Client: One glutamate stands out on this target, the Flagella cluster protein from Halorientalis. It sits in an exposed loop beside a proline and an alanine, and the starting antibody reaches it from both chains. Here are the sequences.
Target: MEGYDELVSSLTPRQESDSVTIHQNTVGLACPACEEPFDNLIVCKDEYNSLELDFAMDLCTATHDGNPLLFTHKH
Starting antibody, heavy then light chain: VH: QVQLVQSGAEVKKPGSSVKVSCKASGGTFLFYAYSWVRQAPGQGLEWMGGIFPYRGTTNYAQKFQGRVTITADESTSTAYMELSSLRSEDTAVYYCARVLIYGPGMRSMDVWGQGTMVTVSS VL: QSVLTQPPSVSGAPGQRVTISCTGGNSFIGGGAYVHWYQQLPGAAPKLLIYGNTNRASGVPDRFSGSQSGTSASLAITGLQADDEADYYCQSYQSSSRRYFFGGGTQLTVL

Modelled complex:
């Protein structure tokens, strides 16, 4: 993904684990995939990734260095 | 502390074009949208158009469709607005502004440039 | 003509409360469209005061407040000060056209 380092450096880190990194959009950035607001960027780091979502949300996807990126949107 | 710094004042003849620059500093350039808003002397604010630099997507007010071109240069963190076929009624202060997108339909302009006076006279 | 209608002027005495209205159609106010408010001091660029109908921008004192009902929005200013003398603009974003619209502006005089 072009501009990945710039994007991540603008977001607020919320969670870091061996399997995922979660960054919160606290600064009103537009989603690079759809240009709409997004809440979080989830960086998936494993070969197979498992996520527990607490409620319905819309997802945009991208990749960076083979890692899936998930942009979460309010449904 | 994000800042938007615009190019200097210009005096133009009718029928010519003007290109105003807006340099962003102190934050990401790619992942915010940017708008251009003008204000004629003694008049209100008028939205002209905008750009999202990461995708290069533009949108224009109907009034300016066909006369305005908005571009962005990532390498210099600079947005540009070019207005062609200038008339005396295009005499105005031209502002650039950063757009914040907090939610569906919540698109507001939180940081403004200092403005660029463009005078069109023969 | 602006699709968002504001009174051309309002006035109030120091310490008093004033309101500035902004009215439009359903696609401009209400029904998923939000109103934002800007202050423009004489000779200055506009400054964001209120976004999303009710939220104050960073550094804006709580004597500035916004509200929305139906196809109308209001900016309220309490405890008027001489420094509040400015032009005030409402703005919305129409999702269907991806376009931004400003009201005609309201000149506030503090007497």
């Amino acid at each position: 993904m072009e501009g990945y380092d710039e994007l991540v450096s603008s977001l607020t880190p919320r969670q870091e684990s061996d399997s995922v990194t979660i960054h919160q959009n606290t600064v009103g950035l537009a989603c690079p995939a759809c240009e709409e607001p997004f809440d979080n960027l989830i960086v998936c780091k494993d070969e197979y990734n498992s996520l527990e979502l607490d409620f319905a949300m819309d997802l945009c996807t991208a990749t960076h260095d083979g890692n899936p990126l998930l942009f979460t949107h309010k449904h | 502390q994000v800042q938007l710094v615009q190019s200097g004042a210009e005096v133009k003849k009718p029928g010519s074009s003007v290109k105003v620059s807006c340099k962003a500093s102190g934050g990401t350039f790619l992942f915010y949208a940017y708008s251009w808003v003008r204000q004629a002397p003694g008049q209100g604010l008028e939205w002209m158009g905008g750009i999202f630099p990461y995708r290069g997507t533009t949108n224009y007010a109907q009034k300016f469709q066909g006369r305005v071109t908005i571009t962005a240069d990532e390498s210099t963190s600079t947005a540009y607005m070019e207005l062609s076929s200038l008339r005396s009624e295009d005499t105005a202060v031209y502002y650039c502004a950063r757009v914040l997108i907090y939610g569906p339909g919540m698109r507001s302009m939180d940081v403004w440039g200092q403005g660029t006076m463009v005078t069109v006279s023969s | 003509q602006s699709v968002l209608t504001q009174p051309p002027s309002v006035s109030g005495a120091p310490g008093q409360r004033v309101t500035i209205s902004c009215t439009g159609g359903n696609s401009f106010i209400g029904g998923g469209a939000y109103v934002h408010w800007y202050q423009q001091l004489p000779g200055a660029a506009p400054k964001l005061l209120i976004y999303g109908n009710t939220n104050r921008a960073s550094g804006v004192p709580d004597r500035f407040s916004g509200s929305q009902s139906g196809t109308s929005a209001s900016l309220a200013i309490t405890g008027l000060q001489a420094d509040d003398e400015a032009d005030y603009y409402c703005q919305s974003y129409q999702s269907s056209s991806r376009r931004y619209f400003f009201g005609g502006g309201t000149q506030l005089t503090v007497l």

Consultant: That glutamate is E35. I'll prefix antibody residues with H: or L: and leave target residues bare, counting straight along each chain. Both the structures and the outcomes here come from a structure prediction model; no assay has measured any binding.

In the starting model, H:R55 forms a salt bridge with E35 and bonds to the backbone of P32 and A33. H:F52, H:T57, H:R107 and L:R98 also meet E35. Nearby, H:F31 lies across M1, G3, E6, L7, L29 and P32, while H:Y32 covers G28 and L29.

Client: The first mutant carries H:R107K, in CDR-H3. Should it go into the affinity-maturation round?

Consultant: No; it is predicted to weaken binding, so the baseline stays. H:R107 forms a salt bridge with E36 and hydrogen-bonds to the backbone of E35. Lysine keeps the first and loses the second, although H:R55 gains contact with A33. Both side chains are positive, but arginine can form more hydrogen bonds, which may be the difference.

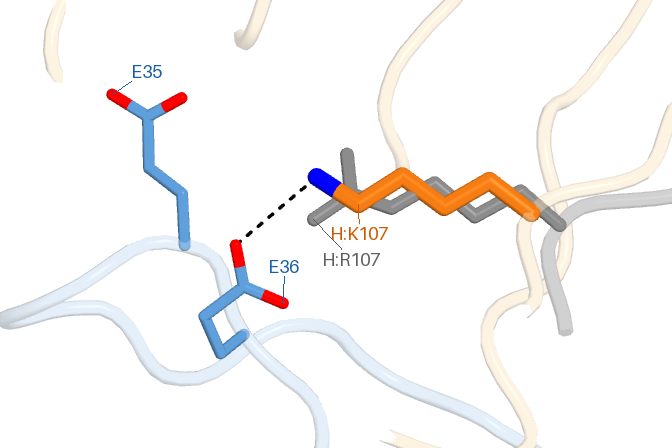
Close-up of H:R107K near E35 and E36, with the old side chain gray, the new one orange and the target blue. Throughout, dashed lines are the polar contacts of just the one model drawn; the text goes by what most predictions agree on, which may be fewer bonds.

Client: The next mutant joins H:Y32M in CDR-H1 with H:L100F in CDR-H3. Classify its effect on binding.

Consultant: Decreased, by prediction, and the baseline is unchanged. H:Y32 hydrogen-bonds to the backbone of V27 as well as covering G28 and L29. Methionine keeps the cover but can't replace the hydroxyl's bond, a likely cost. H:F100 does settle on V27 and G28, where leucine only grazed them, but H:Y102 leaves G28. The pair can't be separated.

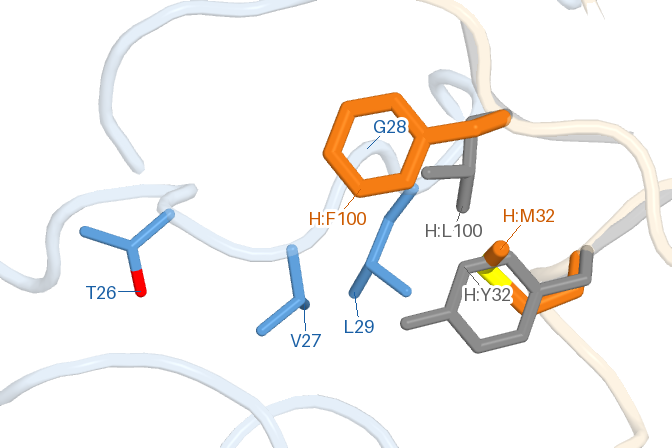
Close-up of H:Y32M and H:L100F beside T26, V27, G28 and L29.

Client: Now H:Y32I comes with H:R55N, in CDR-H2. Does that mutant still hold the target as well as before?

Consultant: No, it is expected to hold less well, and the baseline stands. H:I32 touches only L29 and loses the V27 bond. H:N55 is short and uncharged, so it gives up the salt bridge to E35 and the backbone bonds, merely brushing P32. H:Y54 also loses its bond to the backbone of E2, and H:T57 loses E35. A new salt bridge from H:R107 to E35 apparently doesn't compensate. Neither change can be blamed alone.

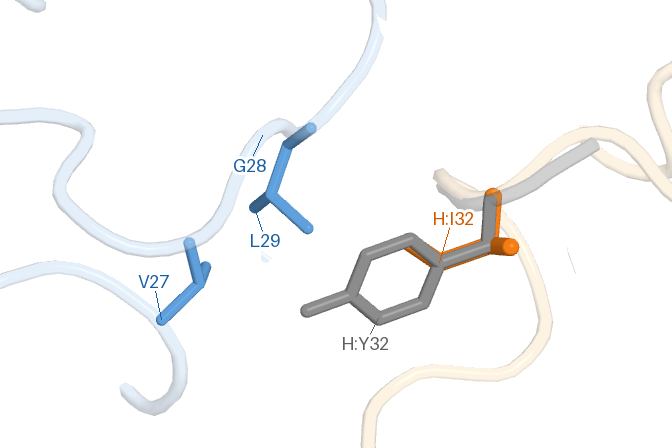
Close-up of H:Y32I facing V27, G28 and L29.

Client: H:R107K returns, this time with H:F29R in CDR-H1. Should that mutant go into the affinity-maturation round?

Consultant: No; the prediction is weaker binding, with the baseline kept. H:R107K again loses the E35 backbone bond and keeps the E36 salt bridge, and it already scored as a loss by itself. H:R29 still bonds to E6 through its own backbone, as phenylalanine did. Nearby, H:T28 switches its bond from E6 to S10. What H:F29R contributes remains open.

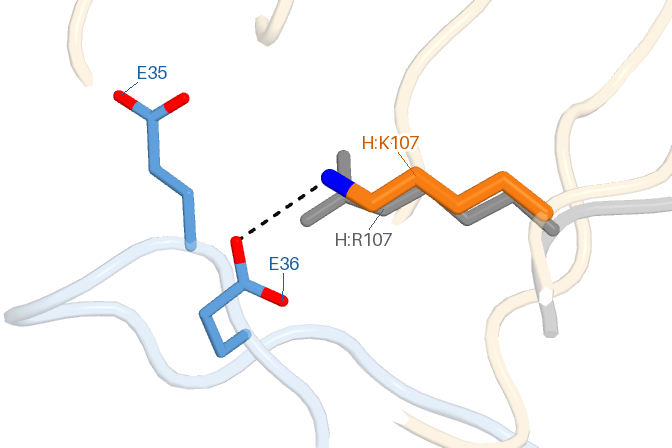
Close-up of H:R107K, from the mutant that also carries H:F29R, near E35 and E36.

Client: The next mutant has H:Y32L and H:R55Y. How would you classify its effect?

Consultant: Decreased, and the predicted drop is large. The baseline holds. The model no longer places either new side chain reliably against the target, so there are no new contacts to read. What is at stake is clear: the tyrosine's bond to V27 and its cover on G28 and L29, plus the arginine's grip on P32, A33 and E35. Tyrosine at 55 has no positive charge to pair with E35, a plausible part of the loss, though the changes came together.

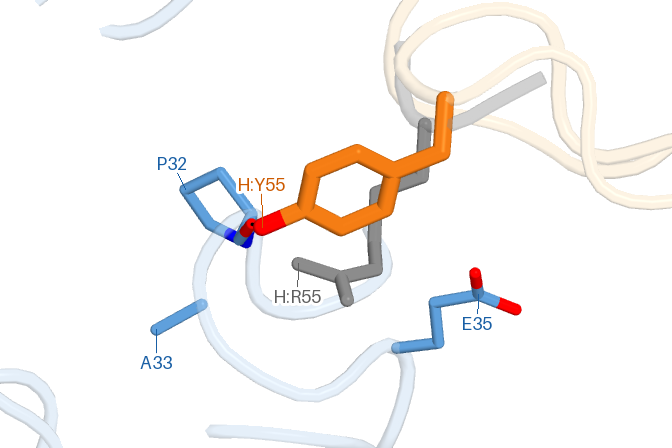
Close-up of H:R55Y near P32, A33 and E35.

Client: Consider H:A33Y in CDR-H1 with H:I101M in CDR-H3. Does this mutant hold on as well as the baseline?

Consultant: Yes, and better, according to the prediction. Both changes are carried forward as the new baseline. H:I101 pairs backbone to backbone with G28 and sits against P37. H:M101 keeps both contacts and adds A30, perhaps because its longer, flexible side chain reaches further. H:Y33, like the alanine before it, has no steady target contact.

Elsewhere, H:F52 gains C31, H:Y54 gains M1, and L:R98 now pairs with E36. H:R55 loses its bond to P32, and H:R107 loses the E35 backbone bond. That last bond is therefore not indispensable, which tempers the explanation for H:R107K.

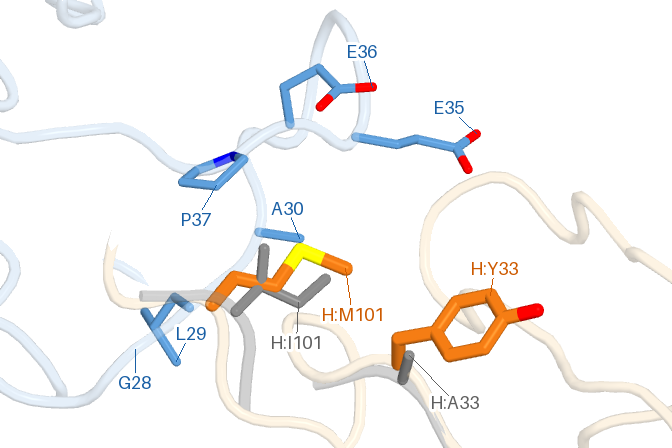
Close-up of H:I101M and H:A33Y around G28, L29, A30, E35, E36 and P37.

Client: On that baseline, the mutant is H:F31I in CDR-H1 with H:T57R in CDR-H2. Should it go into the affinity-maturation round?

Consultant: No; a large loss of binding is predicted, and the baseline stays. H:F31 covers M1, G3, E6, L7, L29 and P32, and its backbone pairs with A30. H:T57 bonds to E35. In the mutant, neither replacement has a reliable position on the target. Isoleucine lacks the flat aromatic ring, so it may fill that broad patch poorly. Arginine's charge might seem suited to E35, but its separate effect is unknown.

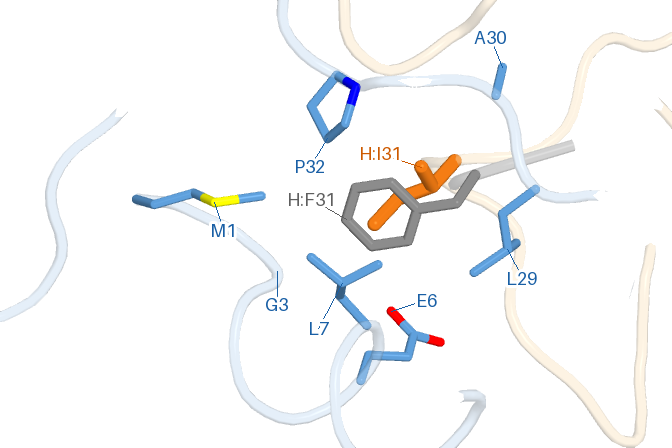
Close-up of H:F31I among M1, G3, E6, L7, L29, A30 and P32.

Client: What about H:Y32K plus H:Y54M, spanning CDR-H1 and CDR-H2? Classify the effect.

Consultant: Decreased, in the model's view, so the baseline is retained. H:K32 bonds to the backbone of both V27 and G28, one more than tyrosine, yet touches only L29 where tyrosine also covered V27 and G28. H:M54 stays on P32 but loses M1 and the bond to the backbone of E2, which its side chain is poorly suited to replace. H:M101 also loses its backbone pairing with G28. An extra polar bond at 32 doesn't rescue the combination.

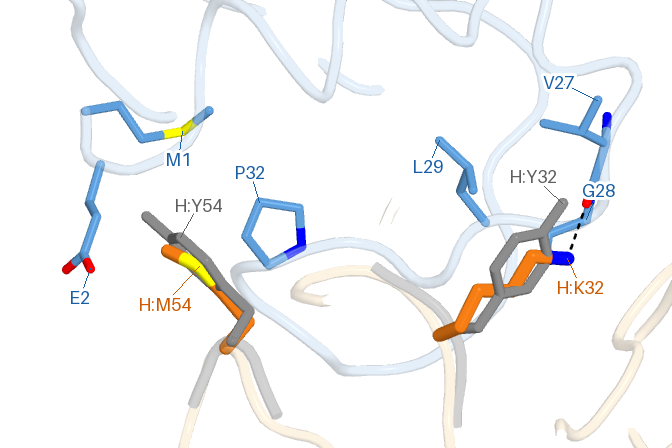
Close-up of H:Y32K and H:Y54M near M1, E2, V27, G28, L29 and P32.

Client: The next mutant combines H:Y102N in CDR-H3 with L:R98K in CDR-L3. Does it hold the target as well as before?

Consultant: Yes, about equally well by prediction. The baseline is left as it was. H:Y102 rests on V27 and G28, whereas asparagine only skims G28. L:R98 pairs with E36, and its lysine replacement makes no steady contact. H:L100 moves onto G28, which may offset some of this. Together, the changes suggest these two contacts are less critical than they look.

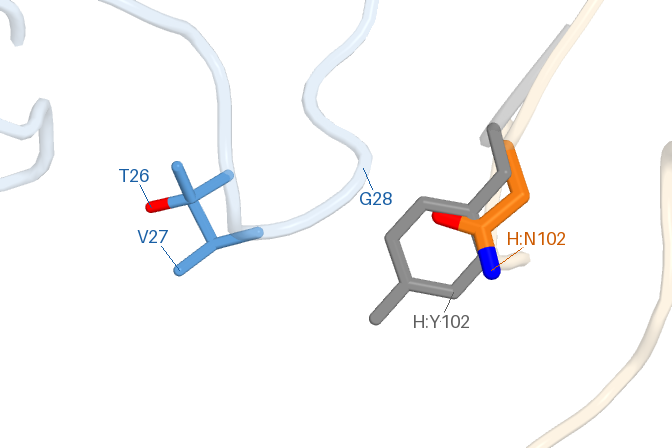
Close-up of H:Y102N beside T26, V27 and G28.

Client: Two CDR-H2 changes come next, H:F52G and H:R55F. Should they go into the affinity-maturation round?

Consultant: No; binding is predicted to fall sharply, and the baseline remains. H:F52 covers A30, C31, P32 and E35, while glycine, with no side chain beyond hydrogen, barely meets E35. H:F55 touches P32, A33 and E35, and its backbone bonds to E35, but it cannot form arginine's salt bridge. H:F29 and H:L30 also lose their backbone bonds to E6. Lost bulk at 52 and lost charge at 55 are both plausible causes.

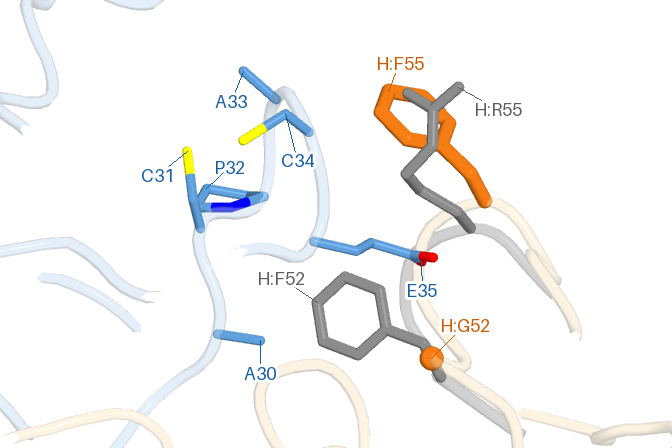
Close-up of H:R55F and H:F52G near A30, C31, P32, A33, C34 and E35.

Client: H:Y32I appears again, now with H:R55Q. How do you classify that mutant?

Consultant: Decreased, as predicted, with no change to the baseline. H:Q55 still touches E35 and bonds to a backbone, though at P32 instead of A33. Being neutral, it can't keep the salt bridge, a likely weakness. H:I32 is left with L29 alone, losing V27 and G28. H:T28 and H:L100 pick up small contacts with L29 and G28. Again, the two losses are tangled.

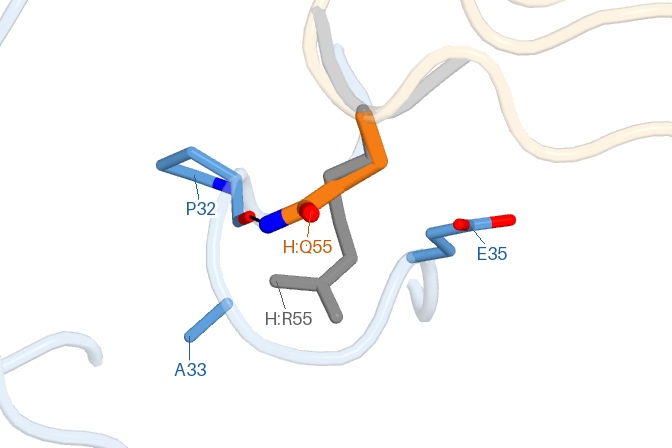
Close-up of H:R55Q near P32, A33 and E35.

Client: The following mutant places proline at two sites, H:T57P and H:M101P. Does it still hold on as well?

Consultant: No, it is expected to hold far less well, and the baseline stays. H:T57 bonds to E35; H:M101 pairs with G28 through its backbone and covers A30 and P37. The model finds no dependable position for either proline. Proline is rigid and has less capacity for backbone bonding, which probably suits position 101 badly, but the separate costs are unknown.

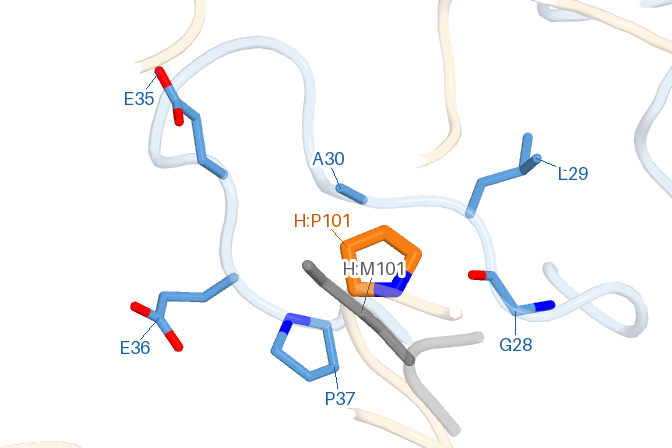
Close-up of H:M101P laid onto the earlier design's pose, with G28, L29, A30, E35, E36 and P37.

Client: H:Y34R is a single change in CDR-H1. Should it go into the affinity-maturation round?

Consultant: Yes; it is predicted to improve binding, and it joins the baseline. The contacts don't say why: neither tyrosine nor arginine steadily touches the target here. An indirect effect within the antibody is possible, but nothing shown establishes one.

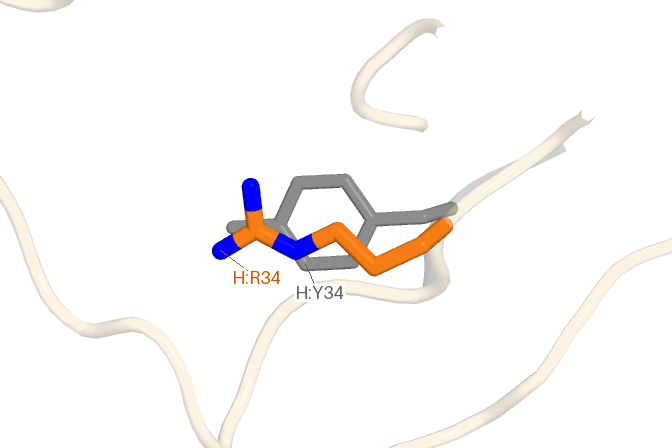
Close-up of H:Y34R, with no target residue near enough to be drawn.

Client: With arginine at H:34, the next mutant has H:Y32N and H:Y54H. Classify its effect.

Consultant: Decreased, with a large predicted loss, so the baseline is kept. H:N32 bonds to the backbone of G28 instead of V27 but loses the packing on V27, G28 and L29. H:H54 keeps its bond to the backbone of E2 and its contact with P32, though not its packing on E2. H:F31 also leaves M1. Asparagine's small size may leave the surface around L29 uncovered; the share due to histidine is unresolved.

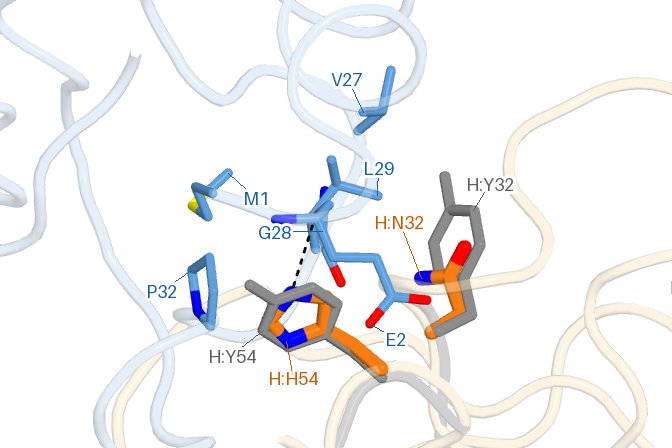
Close-up of H:Y54H and H:Y32N near M1, E2, V27, G28, L29 and P32.

Client: L:G31A is a light-chain change in CDR-L1. Does that mutant hold the target as well as before?

Consultant: Yes, just as well in the prediction, and the baseline is unaltered. Neither glycine nor alanine has a steady target contact, which fits a small methyl group making little difference.

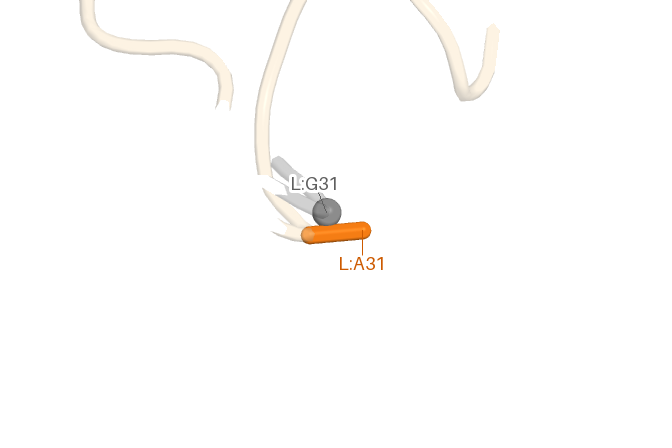
Close-up of L:G31A, with no target residue near enough to be drawn.

Client: Now H:L100V is paired with L:Y100L, in the third CDR of each chain. Should this mutant go into the affinity-maturation round?

Consultant: Yes; stronger binding is predicted, and both changes enter the baseline. The contacts offer no explanation. H:V100 grazes V27 and G28 just as leucine did, and L:100 has no steady contact before or after. Neither change can claim the gain.

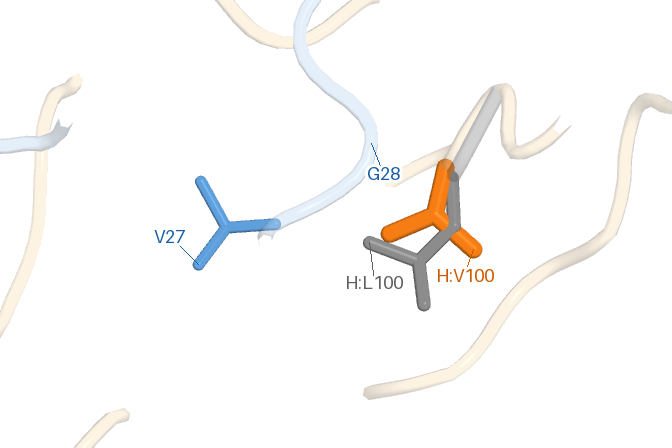
Close-up of H:L100V beside V27 and G28.

Client: Which design is best overall, and what has it accumulated?

Consultant: This latest baseline is best, with a large predicted improvement over the start. It carries H:A33Y, H:Y34R, H:L100V, H:I101M and L:Y100L.
Final antibody, heavy then light chain: VH: QVQLVQSGAEVKKPGSSVKVSCKASGGTFLFYYRSWVRQAPGQGLEWMGGIFPYRGTTNYAQKFQGRVTITADESTSTAYMELSSLRSEDTAVYYCARVVMYGPGMRSMDVWGQGTMVTVSS VL: QSVLTQPPSVSGAPGQRVTISCTGGNSFIGGGAYVHWYQQLPGAAPKLLIYGNTNRASGVPDRFSGSQSGTSASLAITGLQADDEADYYCQSYQSSSRRLFFGGGTQLTVL

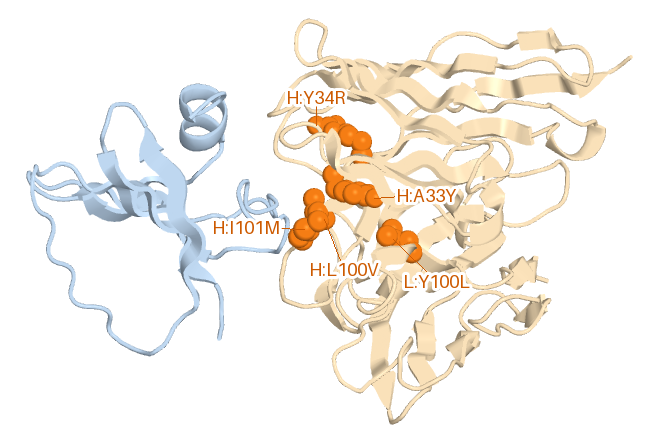
The whole final complex, with the target pale blue, the antibody pale orange and the side chains that differ from the start as orange spheres.

Client: So what does this target want from a binder?

Consultant: The predictions favor a heavy chain that combines broad aromatic cover with well-placed positive charge. At H:32, keep tyrosine: it bonds to the backbone of V27 and covers V27 and L29. Methionine, isoleucine, leucine, lysine and asparagine all appeared in weaker mutants, though never alone. At H:31 and H:52, large aromatics suit the surface running from M1 to P32 and E35; isoleucine and glycine appeared in much weaker pairs.

At H:55, favor arginine for E35 and the neighboring backbone. Asparagine, glutamine, tyrosine and phenylalanine all came with losses, again alongside other changes. H:107 also favors arginine, facing E36; here lysine was worse even alone. Keep H:T57 for E35 and H:Y54 for E2 and P32, with the caution that their replacements were tested only in pairs.

At H:101, a flexible hydrophobic side chain such as methionine looks suitable, with its backbone free to pair with G28; avoid proline. H:102 and L:98 seem more tolerant, at least in the one pair tried. Finally, don't judge by contacts alone: H:Y34R is predicted to help without touching the target.